Designing a minibinder for a Zymobacter transcription termination factor

The surface that this binder covers on its target, a transcription termination factor from Zymobacter, is mostly helical, with loops and a few strands alongside. It mixes methionines and other hydrophobic side chains with charged lysines and glutamates.

Target sequence: MKIKMMLGSIVLATTSLMTISAQAAVATTPEQAVQGYFSTLERGDENGFFELMKMPEAMNKLPAQQQTEAKHQVFAGMQGAVKQEGGLKSLEVSKAQAGQDSAHMIVHYKAVTNSGQTHEEDVPVVKVGTYWKVGQ

The starting binder has 63 residues and three helices: RERIVELARRLLETEDPDEMDEEADEILEELESVDEFDEDDDDFREAIILVLYVMAMRRWRRR

Modelled complex:
């Protein structure tokens, strides 16, 4: 069976939002990467969202058009998941904790959606040059 | 390619976030070992999408 059929268990059926490319989002602290991650998602800034993620190198093997399509699909799915719960009501981002070394940190967040659901995660962030990105 | 599909199936059935992270890393290792990209290879593209989802929202999933 194709992976596409297996991905059907993930909620990907959401309304596409027109994203207007604004300015690149950058984070100079680990906390900013997590905050920016949610704020770009909320305002529909797809380019900013993926600028805050450490993209896997395998992505570069896709033709540029397929890279764009993959990003659209993921961003739309994530927006749909948040919208399904009514959008974010609050977001608390804790002070980053040390990871394996000085370039790797763990940031805890607590998000409450308007449906009343709570999402808490420890998010790995990594320093890439002078900026921080969500990822390992 | 068969291994990538098998790993993706296993990841989709996994509920433990730590195991999901490990399985996503295994998928990435397989994807990075591919020397030649076949533009018709939907499994490669869909595996990348799955990994991005795991990186982004592994515990945000609805139950």
């Amino acid at each position: 069976m194709k992976i596409k059929m297996m991905l059907g268990s993930i909620v990907l059926a959401t309304t596409s939002l027109m994203t207007i490319s604004a300015q690149a989002a950058v984070a100079t602290t680990p906390e900013q990467a997590v905050q920016g991650y949610f704020s770009t998602l909320e305002r529909g800034d797809e380019n900013g969202f993926f600028e805050l993620m450490k993209m896997p190198e395998a992505m570069n093997k896709l033709p540029a058009q397929q890279q764009t399509e993959a990003k659209h699909q993921v961003f739309a799915g994530m927006q749909g998941a948040v919208k399904q719960e009514g959008g974010l009501k609050s977001l608390e981002v804790s002070k980053a904790q040390a990871g394996q070394d000085s370039a790797h940190m763990i940031v805890h967040y607590k998000a409450v959606t308007n449906s009343g659901q709570t999402h808490e995660e420890d998010v790995p962030v990594v320093k890439v040059g002078t900026y921080w990105k969500v990822g390992q | 390619r068969e291994r990538i599909v098998e790993l993706a199936r296993r990841l989709l059935e996994t509920e433990d976030p730590d195991e999901m992270d490990e399985e996503a890393d295994e998928i990435l290792e397989e994807l990075e070992s591919v020397d030649e990209f076949d533009e018709d290879d939907d499994d490669f593209r869909e595996a990348i999408i799955l990994v991005l989802y795991v990186m982004a929202m592994r515990r945000w999933r609805r139950r």

All structures and outcomes here are computed predictions, and none has been tested experimentally. Each mutant is made from the current lead, the best design so far, and compared with it. Mutations are always in the binder.

What happens when F37→L puts a smaller hydrophobic side chain in the loop between the second and third helices?

Result: The modelled interface is about as good as before. F37 rests against target L62 and P63, whereas leucine touches target K61 and L62. Either side chain seems able to cover this patch, and the starting design remains the lead.

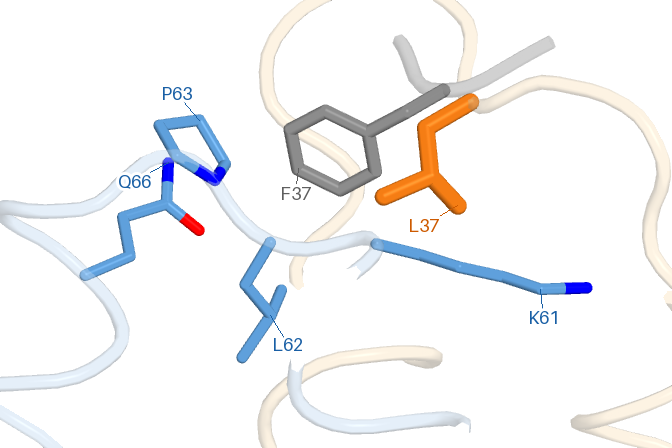
F37→L beside target K61, L62, P63 and Q66, with the old side chain gray, the new one orange and target residues blue. Throughout, dashed lines are the polar contacts of just the one model drawn; only those that persist from model to model count as bonds in the text.

How does W60→Y, an exchange of aromatic rings at the end of the third helix, affect the design?

Result: The mutant underperforms in silico. W60 contacts target F38, V82, A111, T113 and H119, but with tyrosine the binder cannot be placed reliably. The broader tryptophan ring probably fills this largely hydrophobic site better, and it stays.

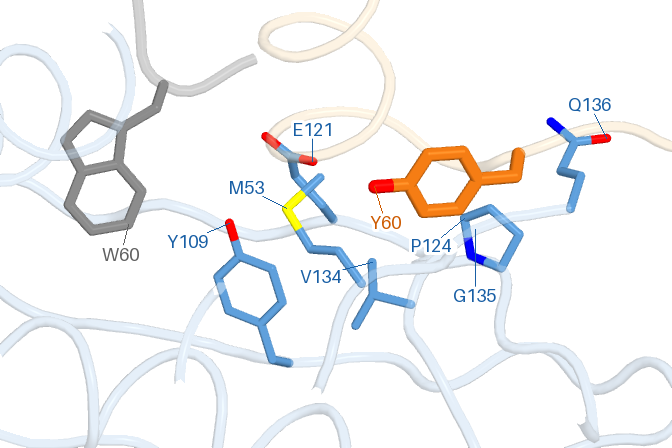
W60→Y, with the mutant laid onto the earlier pose, near target M53, Y109, E121 and V134.

What does shortening a side chain in the first helix with L12→V do?

Result: Predicted binding is essentially unchanged, so the lead keeps leucine. L12 touches target M6, while valine has no lasting partner, which suggests that this contact contributes little.

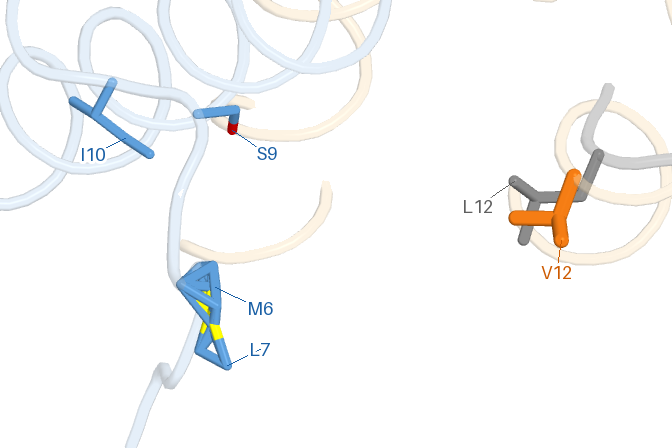
L12→V beside target M6, L7, S9 and I10.

How does the third helix respond to a proline near its end, R59→P?

Result: The modelled interface improves, and this mutant becomes the current lead. Arginine only grazes target H119, E120 and E121. Proline sits against target Y37 and V123, and its backbone hydrogen-bonds to target Y109. Binder L52 and A56 also gain hydrophobic partners, although some contacts go, including the salt bridge from binder R58 to target E121. Proline often disrupts helices, but near a helix end its compact ring may suit this nonpolar patch at little cost.

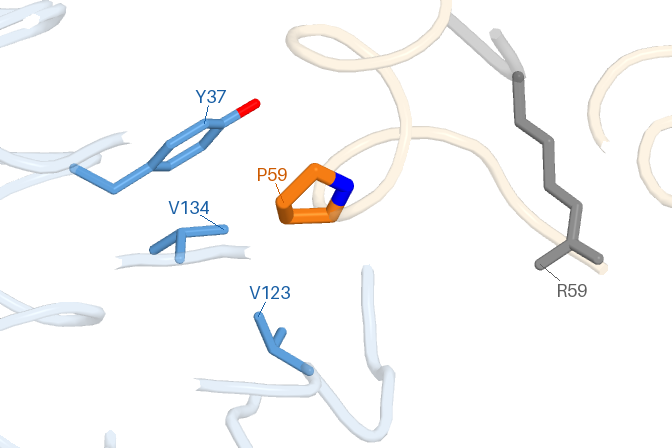
R59→P, with the old binder laid onto the new pose, beside target Y37, V123 and V134.

Does removing a charge from the second helix with E29→A make a difference?

Result: The mutant performs on a par with the lead in silico and is not kept. Neither side chain has a steady contact with the target.

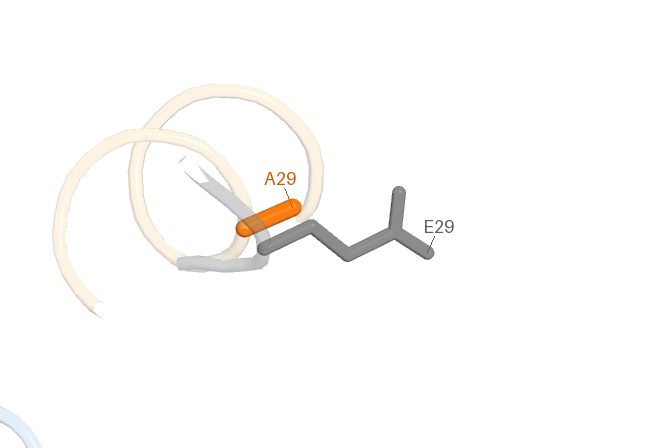
E29→A, with no target residue close enough to draw.

What follows when F44→Q and I48→V together reduce the hydrophobic bulk of the third helix?

Result: The pair is predicted to improve binding, and both mutations are carried forward. Glutamine gives up the contact that F44 makes with target L62. Valine keeps isoleucine's contacts with target M59 and L62 but no longer reaches A58. These losses do not explain the gain, and neither mutation can be credited alone.

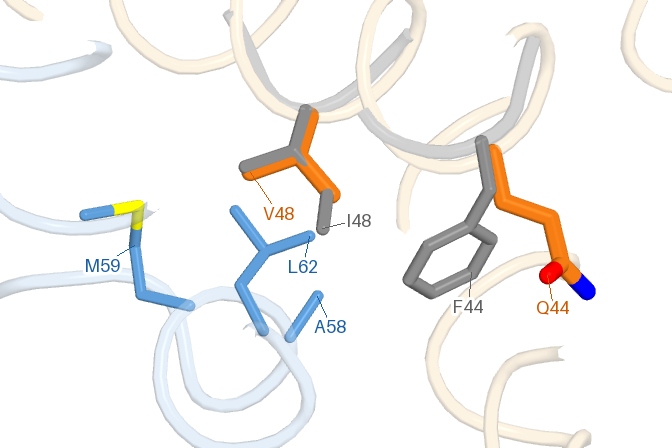
I48→V and F44→Q beside target A58, M59 and L62.

What about L52→M in the middle of the third helix, combined with R62→Q in the tail?

Result: The modelled interface deteriorates sharply. L52 nestles among target F50, M55, P56, M59 and V74, and methionine trades P56 and V74 for A70 and K71. Binder L31 also loses its backbone hydrogen bond to target K61. Position 62 only brushes the target either way, so a poorer fit at 52 is the likelier cause, though the pair cannot prove it.

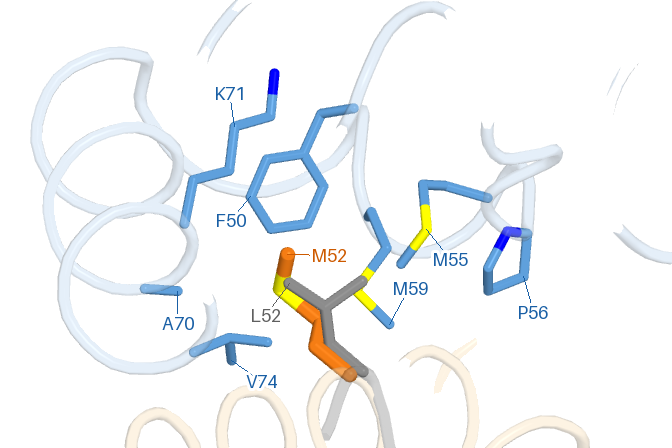
L52→M among target F50, M55, P56, M59, A70, K71 and V74.

How does Y53→R, which swaps a ring for a charge on the third helix, fare?

Result: Predicted binding holds about level, and the lead is unchanged. Tyrosine lies against target V74 and G77, while arginine just skims V74. New contacts from binder W60 to target M78 and from binder R62 to target Q117 may compensate.

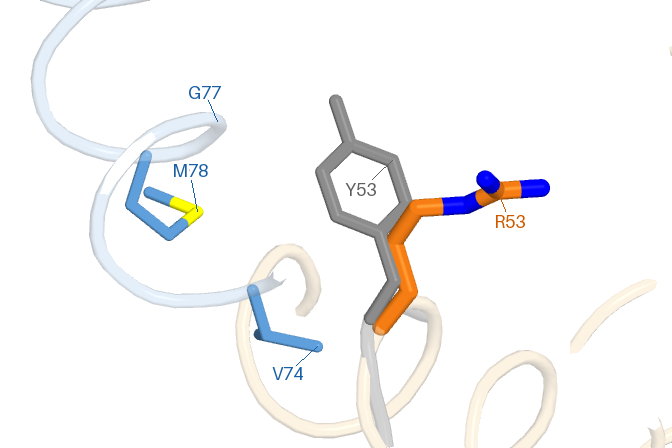
Y53→R beside target V74, G77 and M78.

What does reversing a charge on the second helix with E32→K bring?

Result: The mutation is predicted to impair binding. E32 touches target A58, hydrogen-bonds to the backbone of target E57 and makes a backbone hydrogen bond to target K61. Lysine retains only a glancing contact with K61, whose positive charge may repel it.

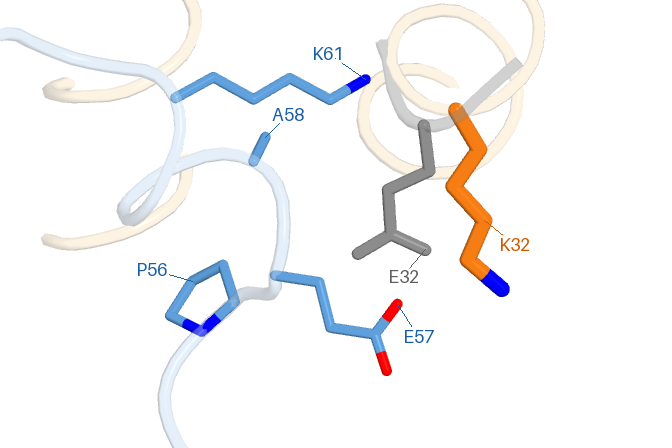
E32→K beside target P56, E57, A58 and K61.

What if A56→G removes a methyl group from the third helix?

Result: The mutant underperforms by a wide margin in silico. Alanine tucks against target F49, M53 and M78. Glycine keeps the backbone hydrogen bond to target Y37 but loses that packing, probably leaving a hydrophobic gap and perhaps loosening the helix.

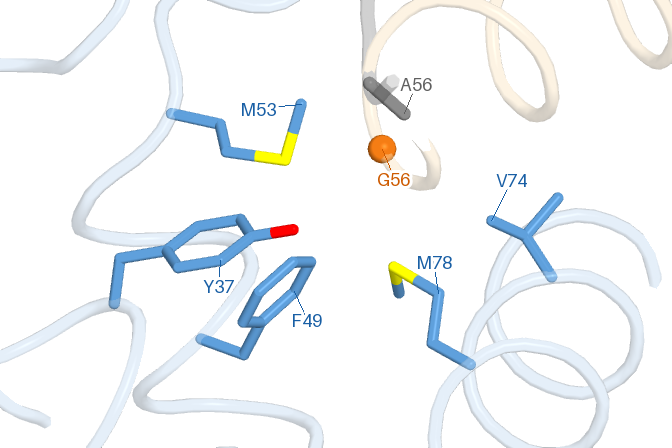
A56→G among target Y37, F49, M53, V74 and M78.

How does a polar side chain of similar size, L31→N, behave on the second helix?

Result: It is predicted to impair binding severely. L31 leans on target A58 and makes a backbone hydrogen bond to target K61, whereas the mutant has no dependable placement on the target. Leucine may help hold this part of the binder in shape as well as covering nonpolar surface.

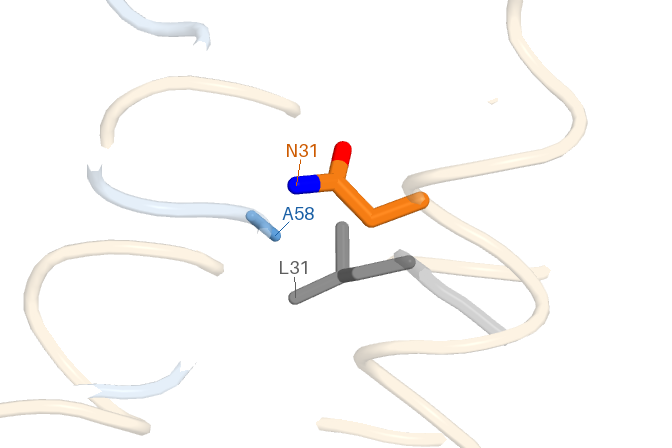
L31→N beside target A58.

Does R1→S, at the binder's amino terminus, change anything?

Result: The mutant outperforms the lead in silico and replaces it. Neither arginine nor serine has a stable target contact, but along the first helix V5 and A8 now meet target I3, and R9 meets target M6. The benefit appears indirect, perhaps because serine is good at capping the start of a helix.

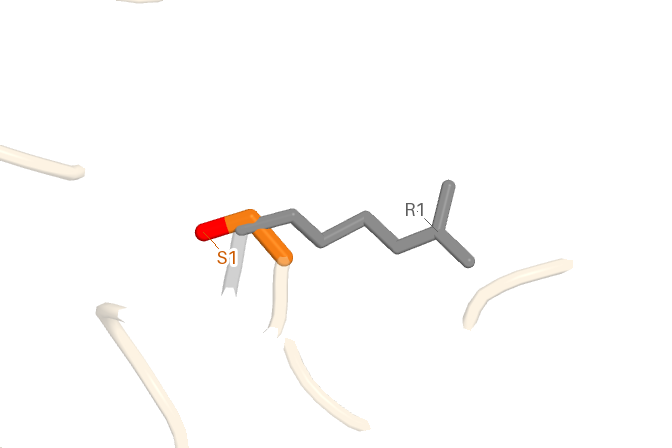
R1→S, with the old binder laid onto the new pose and no target residue close enough to draw.

What comes of pairing D35→P, in the loop after the second helix, with R58→A in the third?

Result: The modelled interface deteriorates. Proline loses aspartate's faint touch on target K61, position 58 has no regular partner either way, and binder E46 parts from target L7. These small changes do not clearly explain the outcome or single out either mutation.

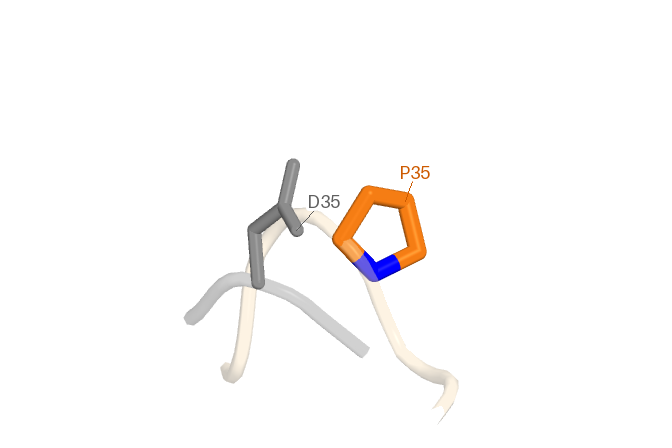
D35→P, with no target residue near enough to show.

What happens when A56→Y brings a large ring to the third helix?

Result: The modelled interface deteriorates greatly. Tyrosine keeps alanine's links to target Y37 and M53 and adds a hydrogen bond to the backbone of target K54, but it loses F49 and M78. The binder shifts, and its first helix loses contacts with target I3 and M6. Together with the glycine mutant, this suggests a space sized for a methyl group.

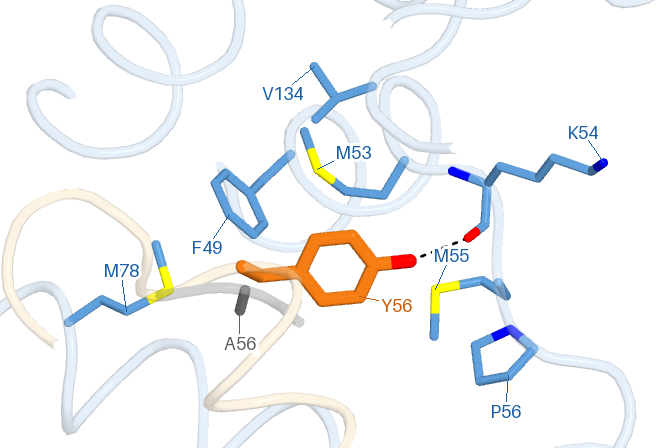
A56→Y among target F49, M53, K54 and M78.

How does the smaller, more polar side chain of I49→T suit the third helix?

Result: The mutant roughly matches the lead in silico and is set aside. Isoleucine contacts target L7 and A70, and threonine only A70. A new hydrogen bond from binder E46 to the backbone of target K4 may offset the loss.

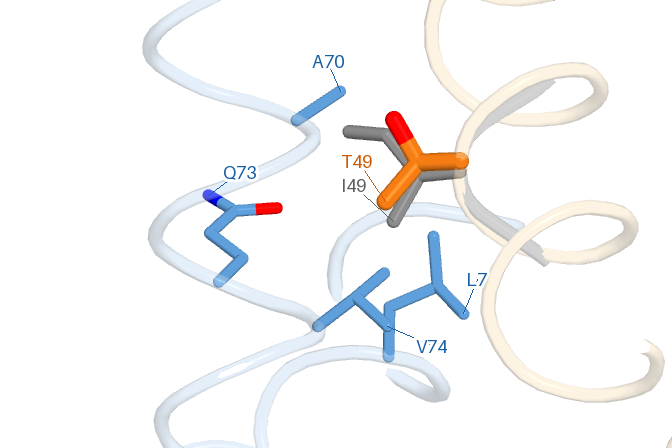
I49→T beside target L7, A70, Q73 and V74.

What if R45→L and M55→R move a positive charge along the third helix?

Result: Together they are predicted to impair binding. Leucine preserves the contacts of R45 with target L62 and Q66. Binder M55 rests on target P56, whereas arginine there merely grazes target M53. That lost nonpolar contact is a plausible cause, although neither mutation is tested alone.

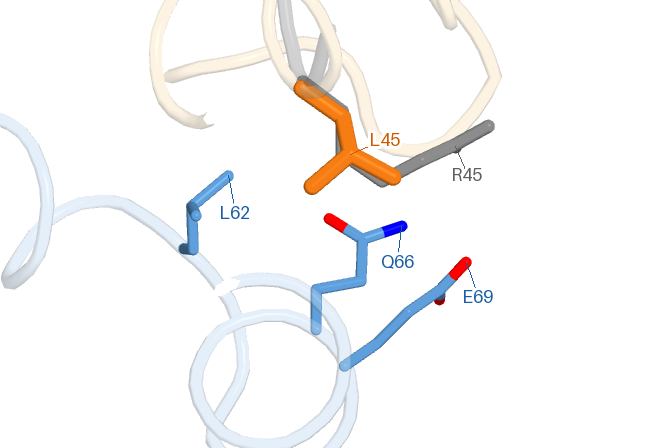
R45→L beside target L62, Q66 and E69.

How do E32→D in the second helix and L50→F in the third work together?

Result: This mutant underperforms in silico. The shorter aspartate keeps the backbone hydrogen bond to target K61 and no longer sits close to the like charge of target E57, but it loses A58. Phenylalanine loses leucine's contact with target L7. Either change in shape could be responsible.

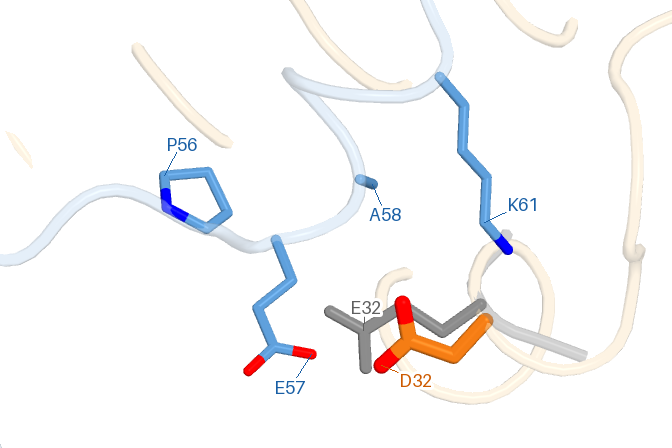
E32→D beside target P56, E57, A58 and K61.

What does a bulky aromatic residue, D43→W, do early in the third helix?

Result: The modelled interface is neither better nor worse overall, so aspartate stays. D43 touches target I3 and hydrogen-bonds to its backbone, while tryptophan finds no consistent partner. Other binder contacts with target I3 and M6 rearrange, suggesting that this end of the target can be held in several ways.

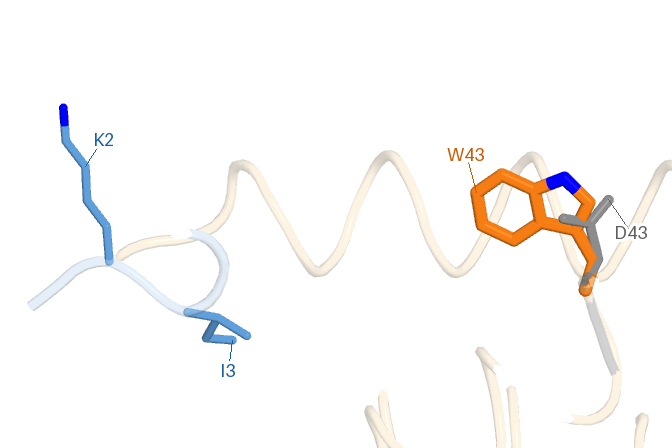
D43→W beside target K2 and I3.

What happens when P59→K returns a long, positive side chain to the end of the third helix?

Result: The mutation is predicted to impair binding, and proline is retained. Lysine lies against target E121, giving up proline's contacts with target Y37 and V123 and the backbone hydrogen bond to Y109. Binder R58 regains its salt bridge to target E121, but as with arginine at 59, that arrangement seems less favorable than the nonpolar fit.

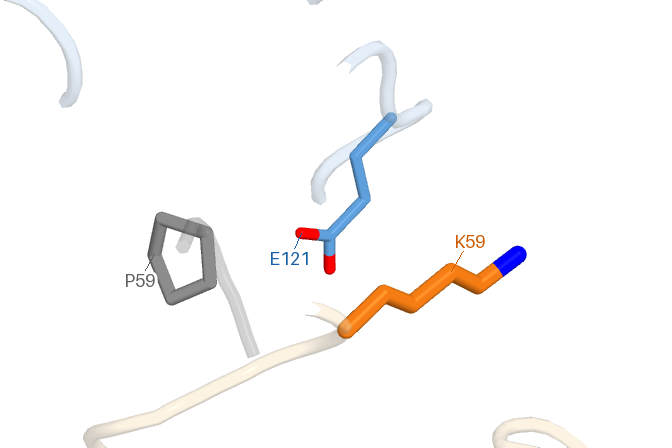
P59→K, with the old binder laid onto the new pose, beside target E121.

The best design overall carries R1→S, F44→Q, I48→V and R59→P. It far outperforms the starting design in silico, and its interface is predicted with confidence.

Final sequence: SERIVELARRLLETEDPDEMDEEADEILEELESVDEFDEDDDDQREAVILVLYVMAMRPWRRR

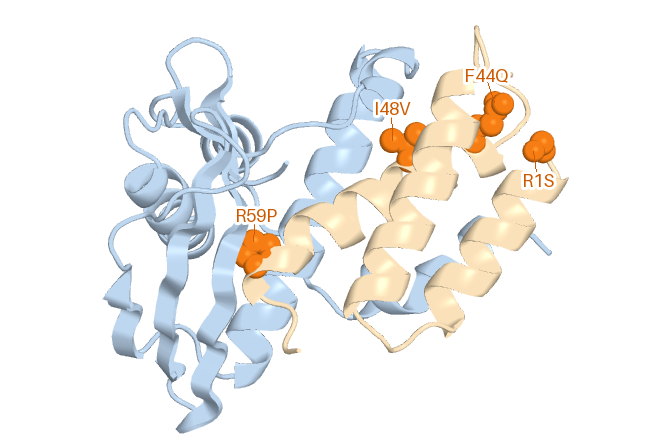
The whole final complex, with the target pale blue, the binder pale orange and side chains that differ from the start as orange spheres.

For this target, the predictions favor a third helix with closely fitted hydrophobic side chains. They prefer alanine at 56 against target F49, M53 and M78, proline at 59 against target Y37 and V123, and tryptophan at 60 against target F38, V82 and H119. Evidence from paired mutations, which is less direct, supports leucine at 52, methionine at 55, and glutamine at 44 with valine at 48. On the second helix, L31 and E32 are favored for holding target A58 and K61, while serine at position 1 seems to help without a steady contact of its own.

Binder positions 12, 29, 37, 43, 49 and 53 each tolerate the substitution tried. The changes to avoid, as far as the predictions go, are glycine or a large ring at 56, asparagine at 31, lysine at 32, a long positive side chain at 59 and tyrosine at 60.